# Side-chain replacements in a minibinder against a DUF6306 protein

The target was a DUF6306 domain-containing protein from Pseudomonadales, and the sequence used may represent only one domain of it. Its binding site was a mainly helical surface on which nonpolar side chains lay among charged and polar ones.

Target sequence: MTTPQSPLNTPEGQAQLLQDLLSAERAGAKVAGESLQQPCTPEQRQLLEQVRQGEIESCKLLLNCLQHLGLEPNKDTGAFYGKAMAIESLDERLPFIDRGQQWVIRKLREYLPGCQDPLLRSELQRMLLIHEENSAASHA

Starting minibinder, 69 residues: MSIMEGFTDDEVEILYLGYLAVKEGDEEGAAALAARGYSPKSMAFILDMFDDPLLAELERAYRERQRRR

Target residues L22, A29, I56, C59 and L63, with P73 in an adjoining loop, offered nonpolar surface, while R26, K30, R52, Q53, E57, K60, N64, Q67 and E72 supplied polar groups. The starting binder laid helix 3 across this site, with further contacts from its loops and helix 1. All interfaces were generated by a model, and all effects on binding were predicted from them, not measured. Each trial altered the working design, meaning the best-ranked sequence up to that point.

## 1. S2T and I3V

The replacements S2T and I3V, in the binder's N-terminal loop, together ranked better. T2 brushed target E49, whereas the serine had brushed Q53. The shorter V3 still rested against target R52 and Q53 and also reached E49, while the backbone hydrogen bond to Q53 passed from binder position 3 to G6. Elsewhere, hydrogen bonds to target N64 and E72 were lost. The loop may have settled more favorably, although neither replacement could be credited alone. Both were carried forward.

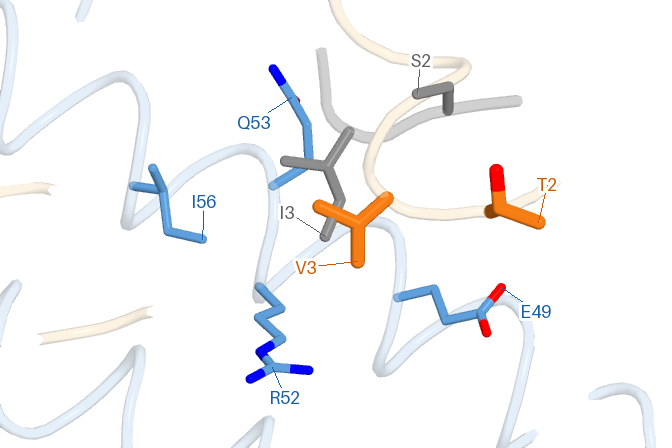
The I3V and S2T replacements, with old side chains in gray, new ones in orange and target E49, R52, Q53 and I56 in blue. Dashes in these pictures mark polar contacts in a single prediction; the text counts only contacts that most of the models share.

## 2. F45V

F45V, in helix 3 of the binder, was predicted to bind better. The phenylalanine had lain against target L22, R26, L63 and P73, and valine kept all of these except L22. The contacts did not explain the gain, but a compact nonpolar group may have fitted more easily than an aromatic ring. V45 entered the working design.

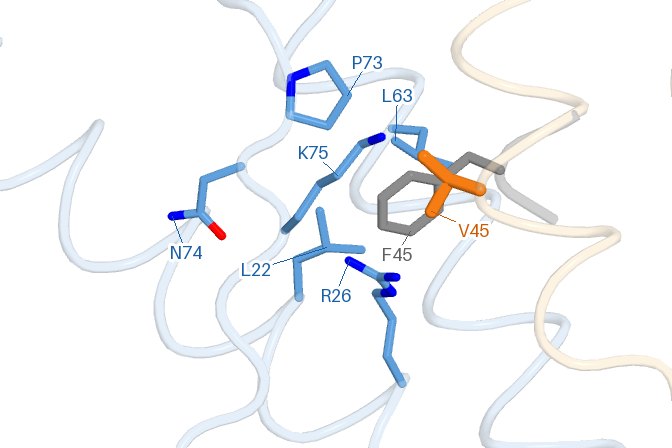
F45V beside target L22, R26, L63, P73, N74 and K75.

## 3. M1E

At the binder's N-terminus, M1E gave a predicted loss. Methionine had grazed target E49, whereas glutamate found no lasting partner, and the salt bridge from binder D48 to target R26 also disappeared. Repulsion between the new carboxylate and E49 was one plausible cause. M1 was retained.

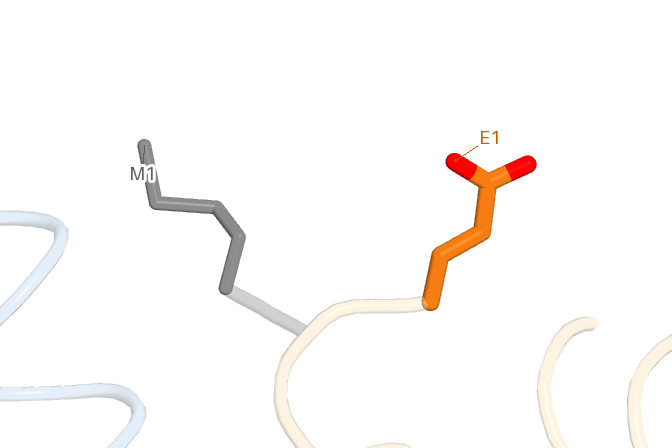
M1E, with the old binder laid onto the new pose and no target residue near enough to draw.

## 4. T2S and D48S

Combining T2S in the N-terminal loop with D48S in helix 3 ranked far worse. Binder position 2 stayed in light contact with target E49. D48, however, had formed salt bridges with target R26 and K30, and the short, neutral serine made no persistent contact. Losing this charge pairing was the likelier cause, though the two replacements were not separated. Neither was kept.

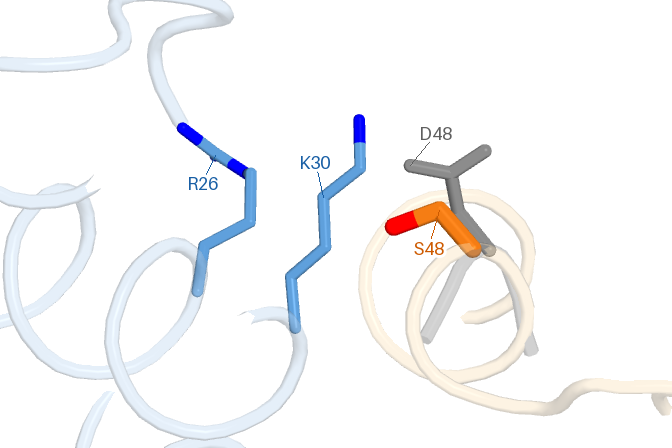
D48S with target R26 and K30.

## 5. F50L and D51E

F50L and D51E, in the binder loop after helix 3, produced a large predicted loss. F50 had rested on target I56, and D51 had formed a salt bridge with target R52. The variant could not be placed reliably on the target, so its contacts were unknown. Both replacements preserved chemical class, which suggested that shape or reach mattered at one or both positions. The working design was unchanged.

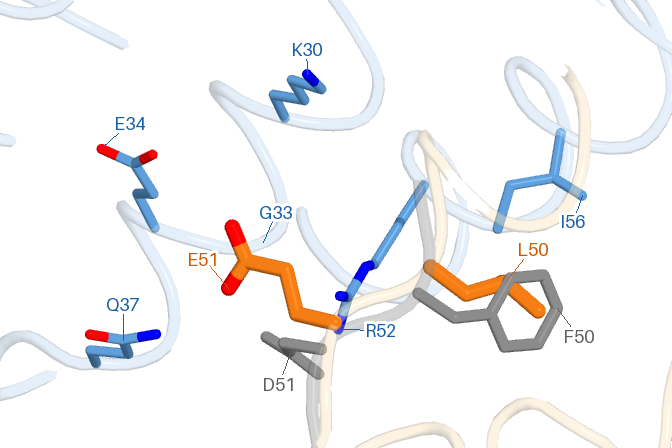
F50L and D51E laid onto the earlier design's pose, with target K30, G33, E34, Q37, R52 and I56.

## 6. F7Y

With F7Y in its N-terminal loop, the binder was predicted to bind far worse. Phenylalanine had packed against target Q53, I56 and E57, but tyrosine only skimmed these residues and K60. Binder G6 also lost its backbone hydrogen bond to Q53, and V3 its contact with target E49. A hydroxyl needs room and is costly to bury without a partner, so it may have pushed the loop away. F7 stayed.

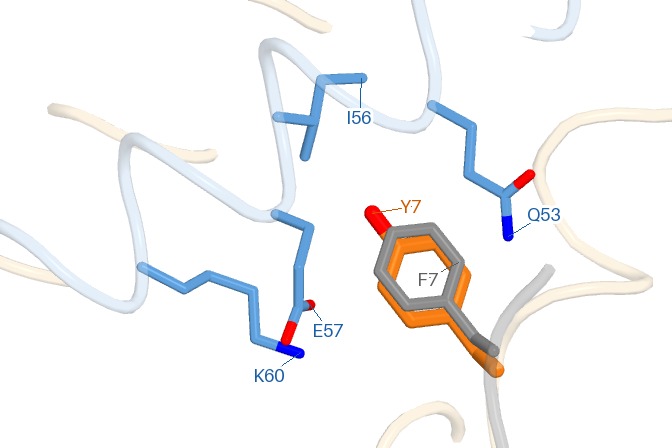
F7Y among target Q53, I56, E57 and K60.

## 7. V45D

The helix 3 replacement V45D ranked far worse. Valine had contacted target R26, L63 and P73, while the aspartate variant yielded no dependable model of the complex. Although R26 offered a positive charge nearby, stripping water from a carboxylate beside leucine and proline was probably too costly. V45 was retained.

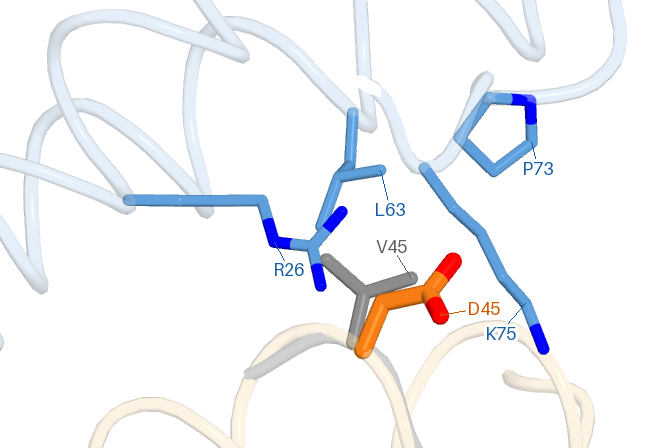
V45D laid onto the earlier design's pose, near target R26, L63, P73 and K75.

## 8. S42L

S42L, also in helix 3, brought a predicted loss. Leucine preserved the serine's contact with target L63 and additionally reached Q67, but binder D48 lost its salt bridge to target R26. The larger side chain may have shifted the helix, gaining local contact at the expense of a charge pair farther along. It was not adopted.

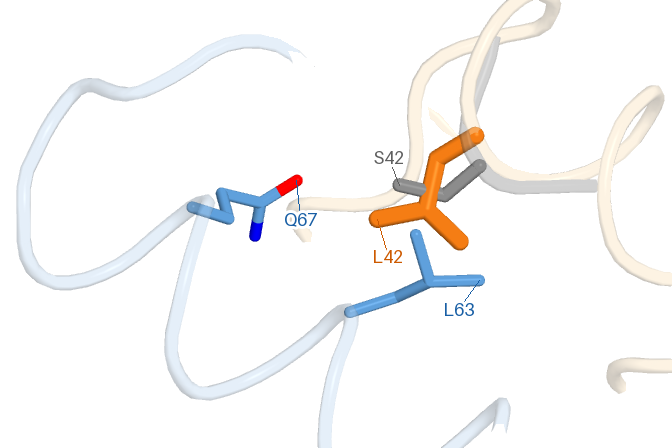
S42L beside target L63 and Q67.

## 9. S42A

S42A, at the same binder position, ranked about the same as the working design. Alanine sat against target L63 as serine had, suggesting that small size mattered more here than the hydroxyl. S42 remained in place.

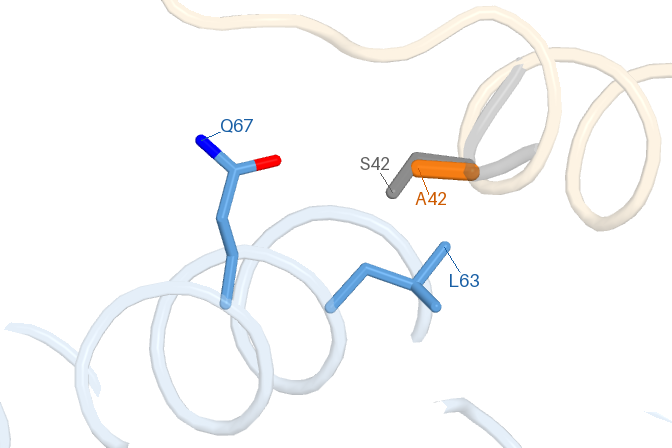
S42A beside target L63 and Q67.

## 10. Y38W and M49L

Y38W, in the loop before helix 3, and M49L, within that helix, together gave a predicted gain. Y38 had no stable target contact in the working design, whereas tryptophan lay against target K60 and hydrogen-bonded to N64. L49 kept the methionine's contacts with target R26, A29, I56 and C59 and added K30.

The binder's N-terminal loop also rearranged: V3 left target E49 and R52 for I56, T2 made a backbone hydrogen bond to Q53, and G6 moved its bond from Q53 to K60. An indole offers both a broad face for a lysine chain and a hydrogen-bond donor, while leucine is less flexible than methionine. Either could have helped, and both replacements were carried forward.

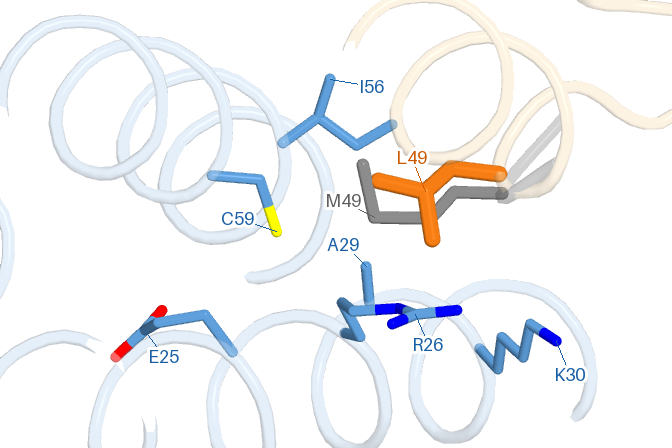
M49L among target E25, R26, A29, K30, I56 and C59.

## 11. D48A and L54Y

D48A in helix 3, paired with L54Y in helix 4, was predicted to bind far worse. In the working design, D48 formed a salt bridge with target K30 and L54 leaned on target R52. No trustworthy placement emerged for the variant. The result agreed with trial 4 in pointing to a role for the D48 charge, but the bulkier tyrosine could also have contributed. Both were discarded.

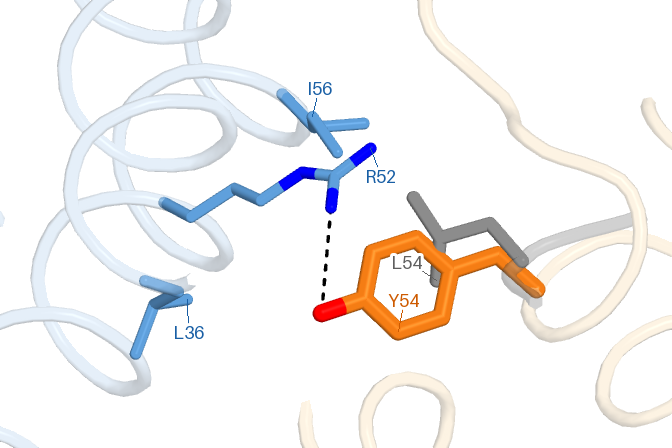
L54Y with target L36, R52 and I56.

## 12. S42A

Applied to the updated working design, S42A left the ranking essentially unchanged. Either side chain at this helix 3 position contacted target L63, so the tolerance for alanine persisted alongside binder W38 and L49. Serine was again retained.

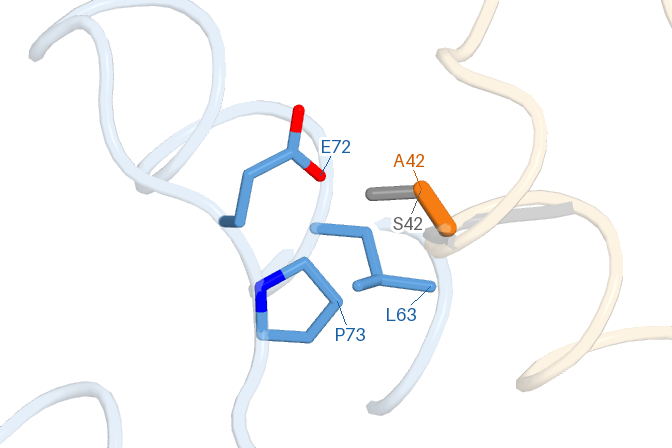
S42A with target L63, E72 and P73.

## 13. E11Q

E11Q, in helix 1 of the binder, ranked worse. Glutamate had both packed against target K60 and formed a salt bridge with it, whereas glutamine made only glancing contact. Because the two side chains are similar in size, the predicted loss most likely reflected the missing negative charge. E11 was kept.

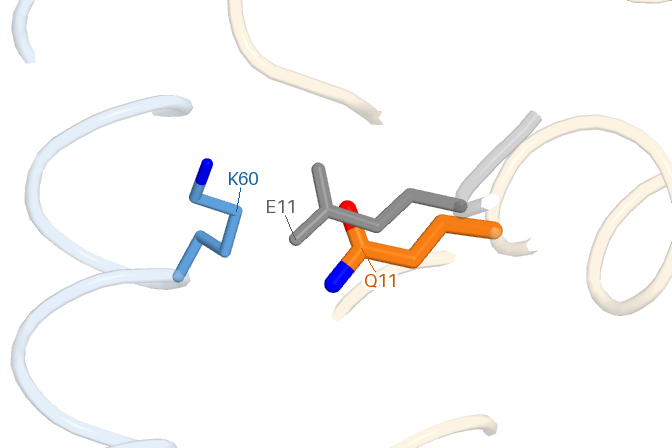
E11Q beside target K60.

## 14. Y19H and K41I

Y19H in helix 1 and K41I in helix 3 made no appreciable difference to predicted binding. Binder position 19 had no sustained target contact in either form. I41 lay against target E72 and P73 as lysine had, although the hydrogen bond from binder S39 to E72 and the contact of binder L49 with target R26 were lost. The lysine may have served mainly through its hydrocarbon chain, which isoleucine could mimic. Neither replacement was adopted.

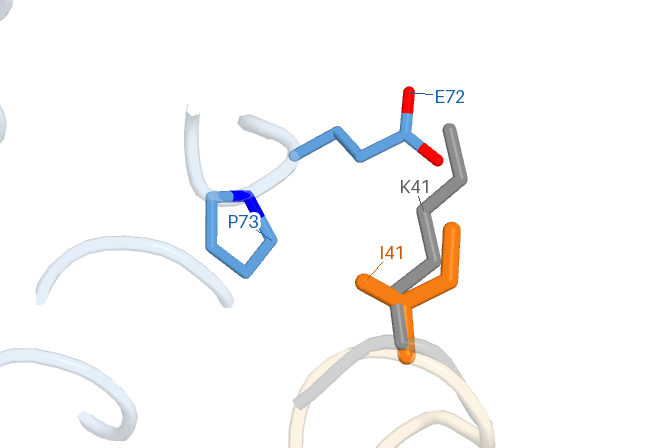
K41I beside target E72 and P73.

## 15. K41H and F50W

K41H in helix 3 and F50W in the following loop led to a large predicted loss. Histidine gave up target E72 but contacted P73 and K75 and hydrogen-bonded to the P73 backbone. W50 pressed against target I56, which F50 had by then only grazed, and binder S42 lost contact with target L63. These changes did not readily account for the size of the loss, though either ring might have unseated helix 3. The working design stood.

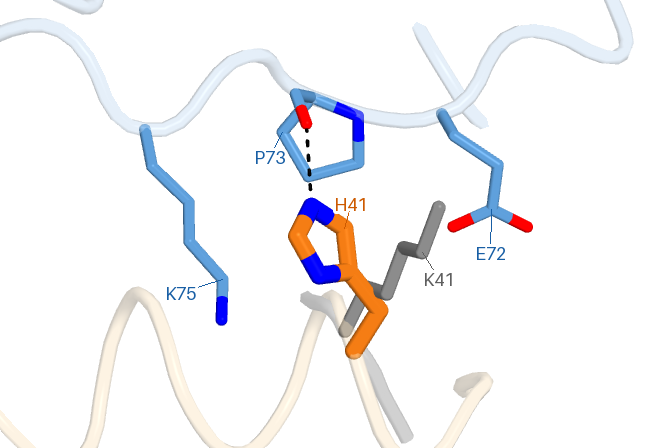
K41H with target E72, P73 and K75.

## 16. L49Y and D51L

L49Y in helix 3, together with D51L in the adjacent loop, ranked far worse. L49 had nestled among target R26, A29, K30, I56 and C59, and D51 had paired with target R52. The variant's position on the target was too uncertain to assign contacts. Tyrosine may have been too large for its site, and leucine could not replace the salt bridge, but their effects were not separable. Neither was kept.

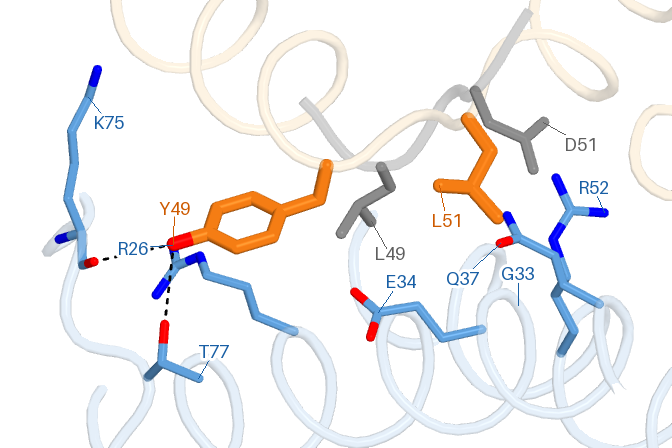
L49Y and D51L with target R26, G33, E34, Q37, R52, K75 and T77.

## The final design and what the predictions favored

The best design was that of trial 10, which carried S2T, I3V, Y38W, F45V and M49L. It ranked far better than the start, and its interface was predicted with confidence.

Final sequence: MTVMEGFTDDEVEILYLGYLAVKEGDEEGAAALAARGWSPKSMAVILDLFDDPLLAELERAYRERQRRR

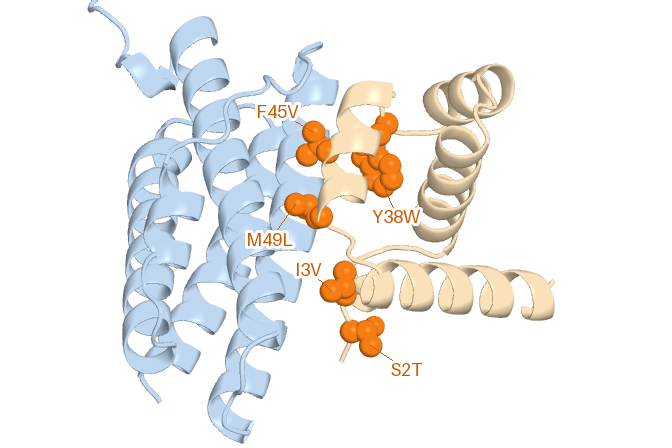
The whole final complex, with the target in pale blue, the binder in pale orange and side chains that differ from the start as orange spheres.

The predictions favored a binder with compact nonpolar side chains along helix 3: V45 against target L63 and P73, I46 against L63, and L49 against A29, I56 and C59. Binder position 42 suited a small residue, either serine or alanine. Aromatic contacts came from the loops, with F7 on target I56 and K60, and W38 on K60 and N64, although W38 and L49 were introduced only as a pair.

Around this core, the favored design matched acidic binder residues to basic target residues: E11 to K60, D48 to K30 and D51 to R52. Only the first of these was tested in isolation. The predictions argued against neutralizing E11, placing an acid at binder position 1 or 45, adding a hydroxyl to F7, or enlarging position 42 to leucine. Less directly, the paired replacements argued for keeping aspartate at positions 48 and 51 and avoiding larger rings at 49, 50 and 54.